# A minibinder against a carbamoyl-phosphate synthase L subunit-like protein

The binder covers a mixed surface on this carbamoyl-phosphate synthase L subunit-like protein from Pseudomonadota: a helix bearing aliphatic side chains and arginines, the adjoining strands and loops, and the N-terminus.

Target sequence: MFEKIVIANRGAIACRILRTLRTLDVTGVAIYAEADRASRHVSEATVAHALGDGPASATYLDTAKTLEIARHEGVQAIHPGYGFLSENAAFGEACEAAGIAFIGPTPTQLRAFGLKHGTRHRRTTGRADARRHRPAR

Starting binder, 67 residues: PPPVKLNEENRILLLQFLSDLQAALFGPGGPDGPGNPDDPDDPDVQAKMAEIDSRVEEMMAYLQRRQ

The predicted pose of the binder on its target:
Amino acid sequence: MFEKIVIANRGAIACRILRTLRTLDVTGVAIYAEADRASRHVSEATVAHALGDGPASATYLDTAKTLEIARHEGVQAIHPGYGFLSENAAFGEACEAAGIAFIGPTPTQLRAFGLKHGTRHRRTTGRADARRHRPAR
Amino acid sequence: PPPVKLNEENRILLLQFLSDLQAALFGPGGPDGPGNPDDPDDPDVQAKMAEIDSRVEEMMAYLQRRQ
Repeated sequence: MFEKIVIANRGAIACRILRTLRTLDVTGVAIYAEADRASRHVSEATVAHALGDGPASATYLDTAKTLEIARHEGVQAIHPGYGFLSENAAFGEACEAAGIAFIGPTPTQLRAFGLKHGTRHRRTTGRADARRHRPAR
Repeated sequence: PPPVKLNEENRILLLQFLSDLQAALFGPGGPDGPGNPDDPDDPDVQAKMAEIDSRVEEMMAYLQRRQ
């Protein structure tokens, strides 16, 4: 059973994930670049780890630091939010190889609500919500 | 109020659903793109988060009934 999860993101995205984790009684571990030390996602997390100074490429995109924190905290999963590492297949594979579930966006779990999720290059122009959002049952 | 009890498979499904909702409503953002909204007090961000809240609650209830 998941008990602790790293959130590999920041800002409103991370705060929203933290709220759902709290509802599920799962501990959220925040990570943050130094510039984001006072951000709401850090203060709202149960545990937070600094990534150091630098742009996203040296902090939120640093796969080795993120996995090191995840291992140190003994988390069962990493939730990348969207953007950042969420589409990084090599990172997802590294997580799985370390026995840590990678919780990234996927269209296969959304069948019941019909969310649109095309390729990034061929994103559909239709309404993302309309035809298949209703629960079938 | 007590925590919502979902089995492990459904916790993963809910968290993945949340990720896809955020991507769909905030649009395509690269790792450094403006699609990662930093301002939770922005009215546009708040409106999108309210829609996400409604859909997450609906999915959570659906998953609870089915497990």

The binder's first helix runs from target Phe2 past target His79 to target Tyr82, while its second helix meets target Arg16 and Arg19. All structures and outcomes here come from computation, not from measurement. Each design is made from the current lead and compared with it.

## The first helix and the N-terminal loop

The first design carries Gln22→Met and is predicted to bind more tightly than the starting binder. In the first helix, Gln22 rests against target Ile13 alone, whereas methionine also reaches target Arg16, Ile17 and Gly81. A flexible, nonpolar side chain probably fills this largely apolar space better than an amide. This design becomes the current lead.

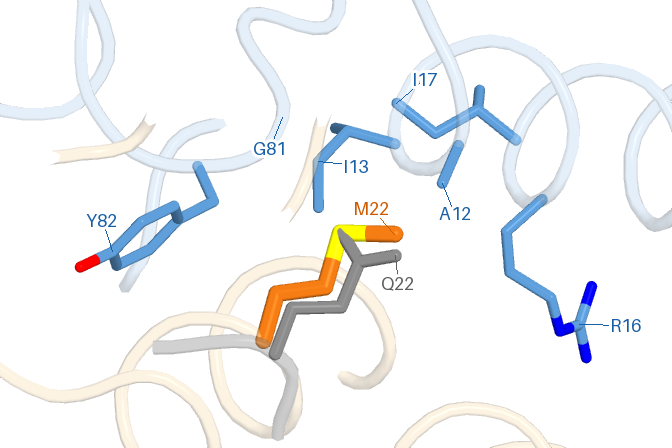
Gln22→Met beside target Ile13, Arg16, Ile17 and Gly81, with the old side chain gray, the new one orange and target residues blue. The close-ups each come from a single predicted structure, whose polar contacts are dashed; the text counts only contacts that most of the models share.

Leu6→Phe does essentially nothing to predicted binding. Either side chain lies against target Leu24 from the binder's N-terminal loop, so the ring finds no new partner. Leucine stays.

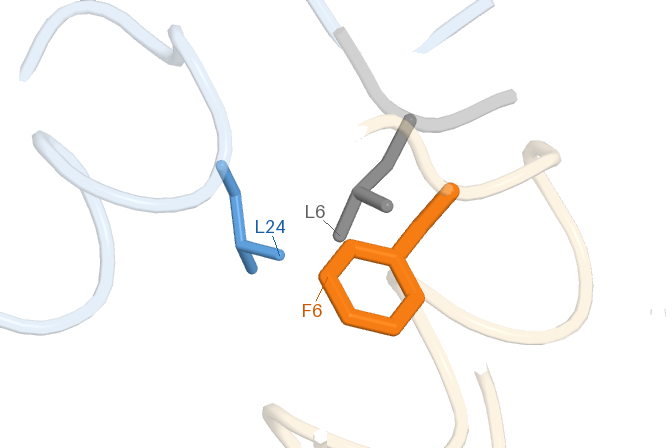
Leu6→Phe beside target Leu24.

Given Gln16→Asn + Ser19→Val, the binder is expected to bind as before. Asn16 trades packing against target Ile103 and Gln109 for a hydrogen bond to the target's Gly104 backbone. Val19 loses serine's hydrogen bonds to target His79 and Ile103 but packs against both. These exchanges may balance, and neither is kept.

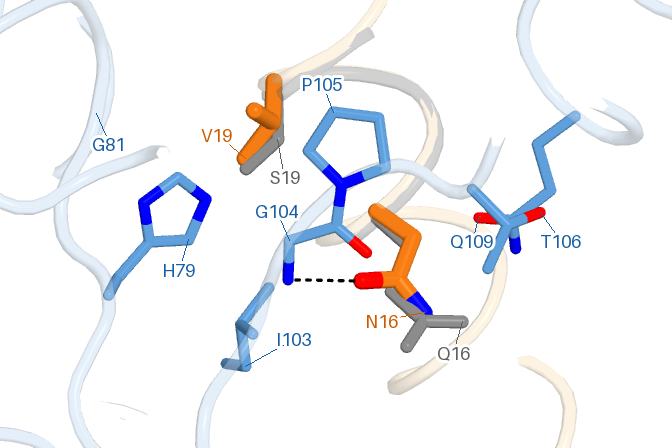
Gln16→Asn + Ser19→Val near target His79, Ile103, Gly104 and Gln109.

With Leu18→Phe + Gly29→Ala in place, modelled binding is far weaker than for the current lead. Leu18 contacts target Ile17; the ring adds target Arg16, while binder Met22 loses that arginine and binder Arg11 and Leu15 lose target Leu24. In the loop after the helix, Ala29 settles against target Tyr82, which glycine only grazes. Crowding by the ring is plausible, though the pair does not separate the two mutations.

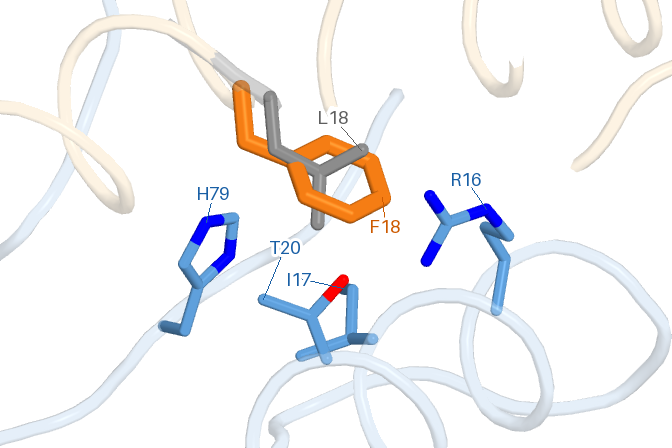
Leu18→Phe among target Arg16, Ile17, Thr20 and His79.

## The second helix and the rim of the interface

Next is Asp53→Gly, predicted to bind about as tightly as the current lead. In the second helix, Asp53 forms salt bridges with target Arg16 and Arg19, while glycine hardly reaches the former. The bridges may earn little, as is common when charged groups must give up water to pair.

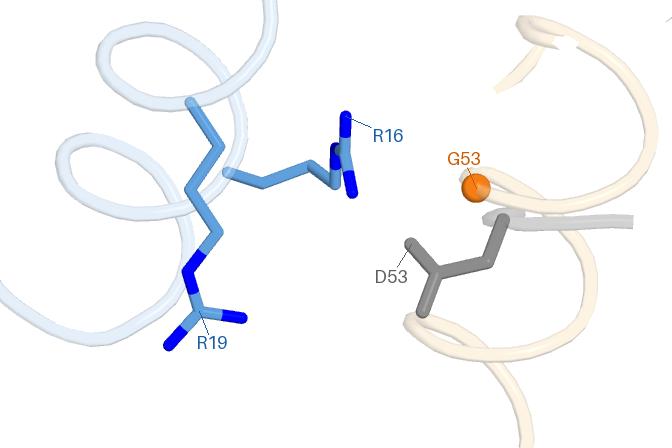
Asp53→Gly opposite target Arg16 and Arg19.

Asp53→Asn leaves computed binding essentially unchanged. A hydrogen bond to target Arg16 replaces the salt bridges, again suggesting that the charge is dispensable. The lead keeps Asp53.

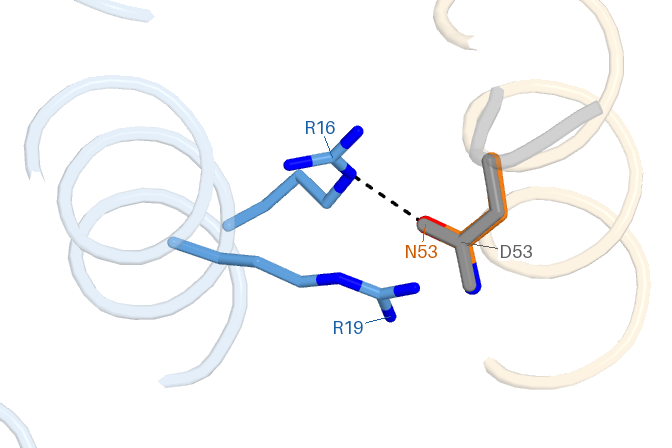
Asp53→Asn opposite target Arg16 and Arg19.

Carrying Pro28→Gly, the binder is predicted to engage the target as before. This loop position loses its backbone hydrogen bond to target Tyr82 and keeps no lasting contact, so that bond seems to matter little. Proline stays.

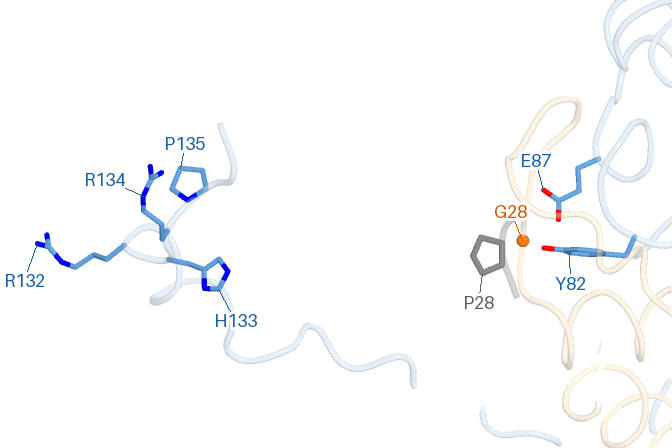
Pro28→Gly near target Tyr82, Glu87 and Arg132 to Pro135.

With Asp20→Thr, expected binding is about the same. From the first helix, aspartate contacts target Pro105, Thr106 and Leu110 and hydrogen-bonds to the Thr106 backbone. Threonine instead bonds to target Gln109 and lies against target Leu110 and Phe113. It looks like an even trade and is not adopted.

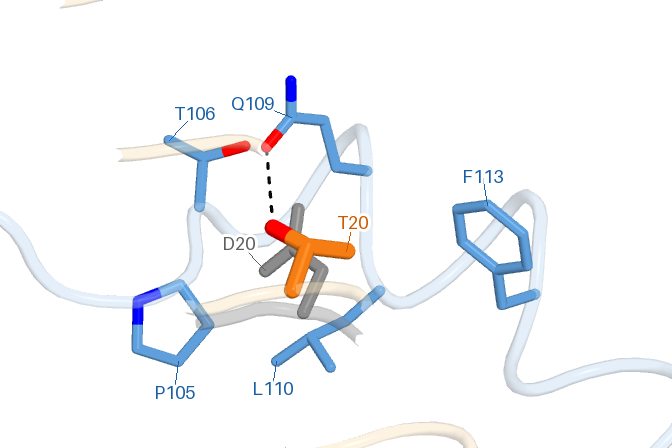
Asp20→Thr near target Pro105, Thr106, Gln109, Leu110 and Phe113.

The pair Gly29→Val + Val56→Gln gives a binder modelled to be as tight as the current lead, which stands. Val29 makes fuller contact with target Tyr82, and Gln56 in the second helix turns a glancing contact with target Thr20 into a hydrogen bond. The contacts do not explain why nothing is gained. Tolerance of Val29 does point to Phe18 as the likelier problem in the earlier pair.

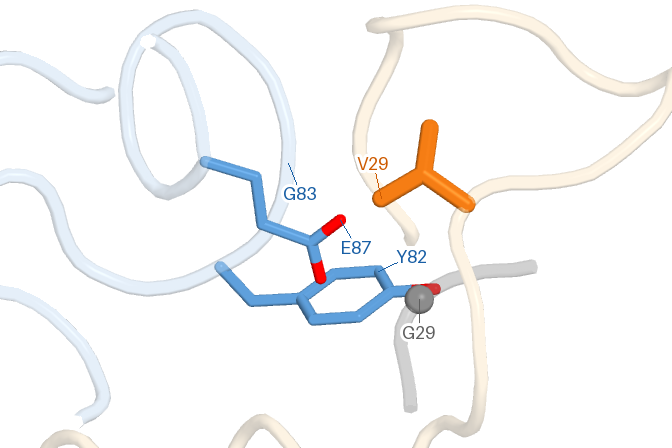
Gly29→Val beside target Tyr82, Gly83 and Glu87.

Met49→Gln reduces predicted binding and is dropped. From the second helix, methionine covers target Ala12, Ile13 and Arg16, but glutamine retains only the arginine. Binder Ser19, Met22 and Phe26 also lose contacts with the target's loops. The two side chains are similar in size, so the likely cost is placing a polar amide at a nonpolar patch.

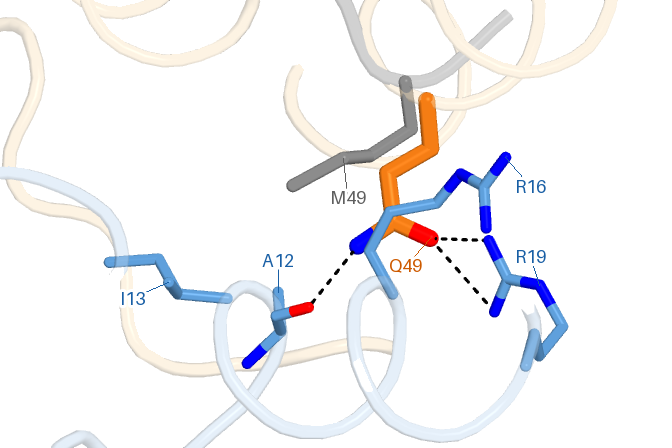
Met49→Gln near target Ala12, Ile13, Arg16 and Arg19.

## Along the first helix to the N-terminus

Given Arg11→Gln + Ser19→Leu, the binder is predicted to bind more readily. Gln11 preserves the hydrogen bond to the target's Phe2 backbone and leans on target Met1 instead of Leu24. Leu19 gives up serine's hydrogen bonds, keeps target Gly104 and Pro105, and adds target Gly81 and Tyr82. The binder also shifts, bringing its Leu18 against target Arg16 and its Ala23 against target Tyr82. Either mutation could be responsible, and both pass into the current lead.

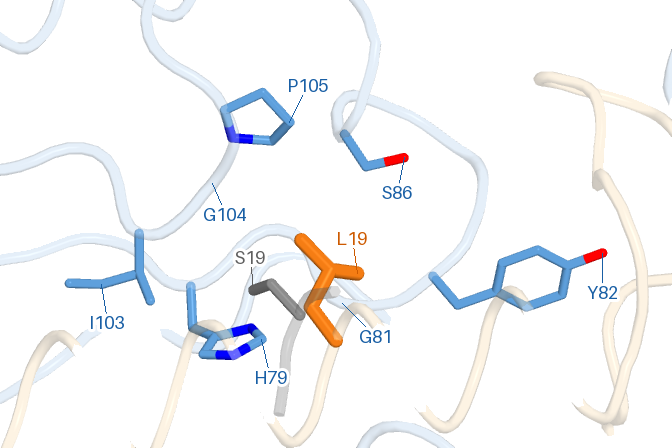
Ser19→Leu among target His79, Gly81, Tyr82, Gly104 and Pro105.

With Leu19→Ala in place, computed binding is about the same. Alanine touches only target Pro105, but the binder resettles, its Glu8 regaining target Met1 and its Met22 regaining target Gly81. These contacts may compensate, or leucine's bulk may contribute little. Leu19 is retained.

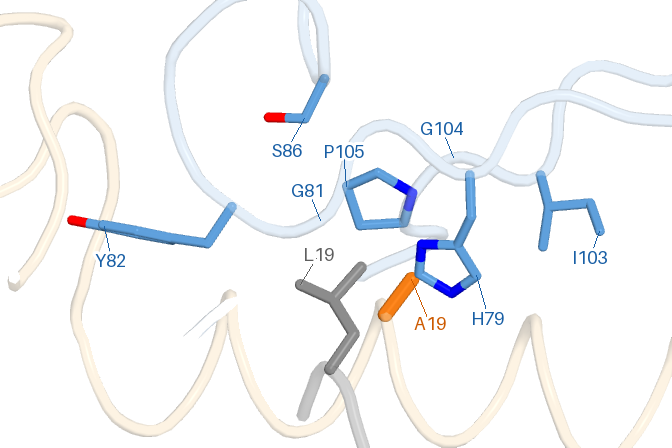
Leu19→Ala among target Gly81, Tyr82, Gly104 and Pro105.

The design with Leu6→Ala + Leu19→Ile is predicted to be a far looser binder than the current lead. Ala6 loses target Leu24 and only brushes target Met1, while Ile19 leaves leucine's partners for target His79 and Pro80. As the binder moves, its Pro3 loses target Asp25, and its Val4 loses both packing and a backbone hydrogen bond with target Thr23. Release of this loop may be costly, though isoleucine's β-branch could also contribute.

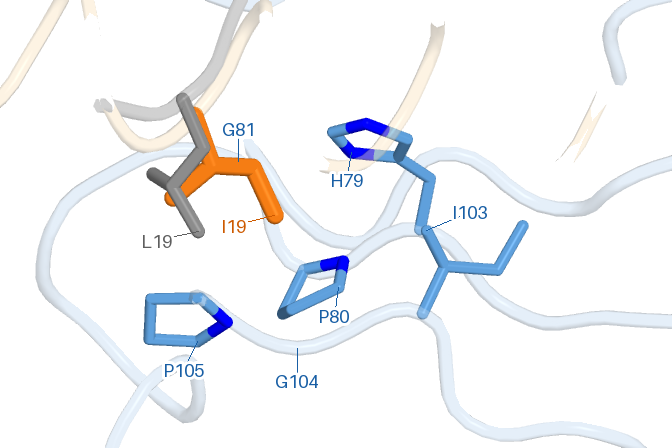
Leu19→Ile near target His79, Pro80 and Gly81, with the old binder laid onto the new pose.

Asp20→Ser has essentially no effect on modelled binding. In the pose of the current lead, neither residue holds a stable contact with the target, which fits the result. Aspartate stays.

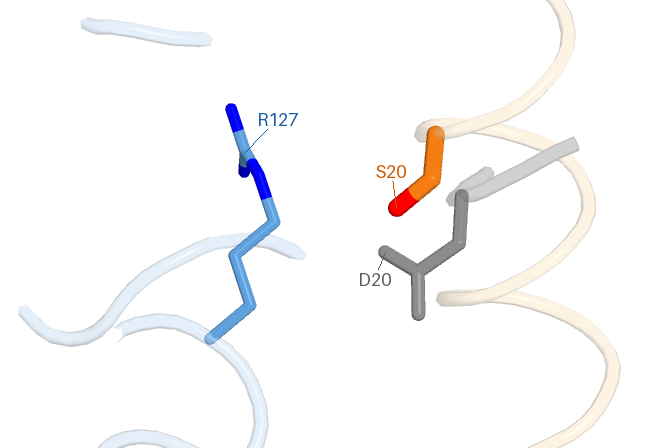
Asp20→Ser with target Arg127.

Carrying Leu18→Ala, the binder is expected to bind less readily. Alanine keeps target Arg16 but exchanges target Ile17 for Thr20. The binder repositions, and its Pro3 and Val4 come away from target Asp25 and Thr23. Leucine, which is kept, probably has the size to seat the helix.

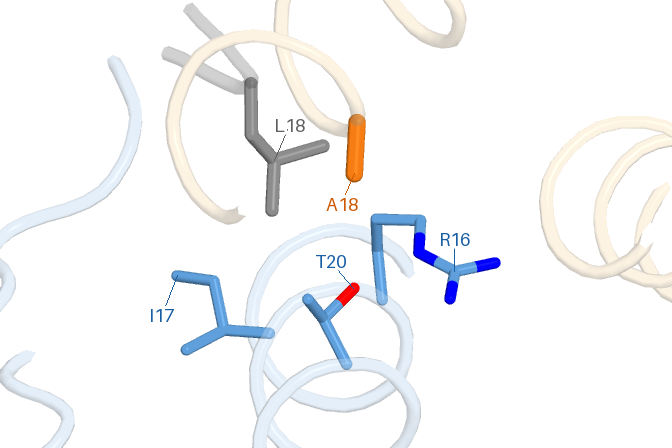
Leu18→Ala beside target Arg16, Ile17 and Thr20.

With Leu6→Asp, predicted binding is weaker than for the current lead. Aspartate leaves target Leu24 and scarcely meets target Met1. In the shifted complex, binder Lys5 takes up target Leu24 and binder Glu8 gains target Met1, but binder Pro3 and Val4 again lose their hold. Taken with the phenylalanine and alanine designs, this suggests that a sizeable hydrophobic residue secures the loop.

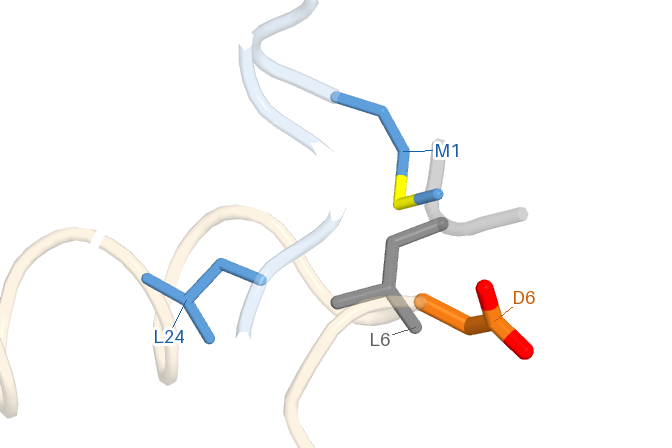
Leu6→Asp near target Met1 and Leu24.

## The interface as a whole

The best design carries Arg11→Gln + Ser19→Leu + Gln22→Met. It has a confidently modelled interface and is predicted to bind far better than the start.

Final binder: PPPVKLNEENQILLLQFLLDLMAALFGPGGPDGPGNPDDPDDPDVQAKMAEIDSRVEEMMAYLQRRQ

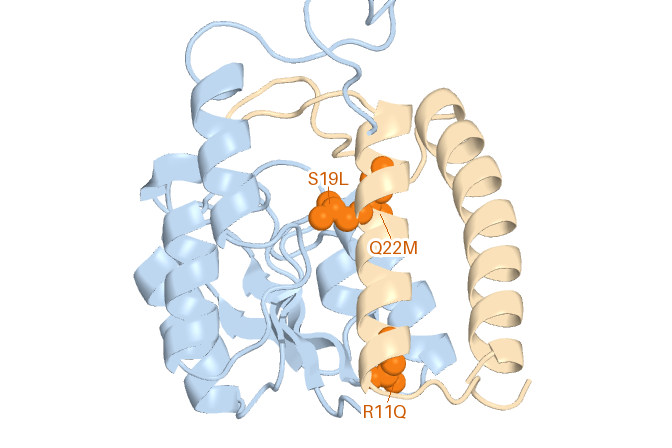
The final complex, with the target pale blue, the binder pale orange and the side chains of Gln11, Leu19 and Met22 as orange spheres.

The predictions favor nonpolar packing along the target's helix: binder Met22 and Met49 around target Ile13 and Arg16, binder Leu18 on target Ile17, and leucine or phenylalanine at binder position 6 on target Leu24. They also favor binder Gln11 and Leu19 together, although alanine serves about as well at 19. Binder Leu15 and Phe26 make further hydrophobic contacts, but their importance is untested.

Binder positions 20, 28 and 53 tolerate the replacements tried, and individual polar contacts there appear to count for little. The predictions argue against glutamine at 22 or 49, alanine at 18 and aspartate at 6. Less certainly, because each appears only in a pair, they also argue against phenylalanine at 18, alanine at 6 and isoleucine at 19.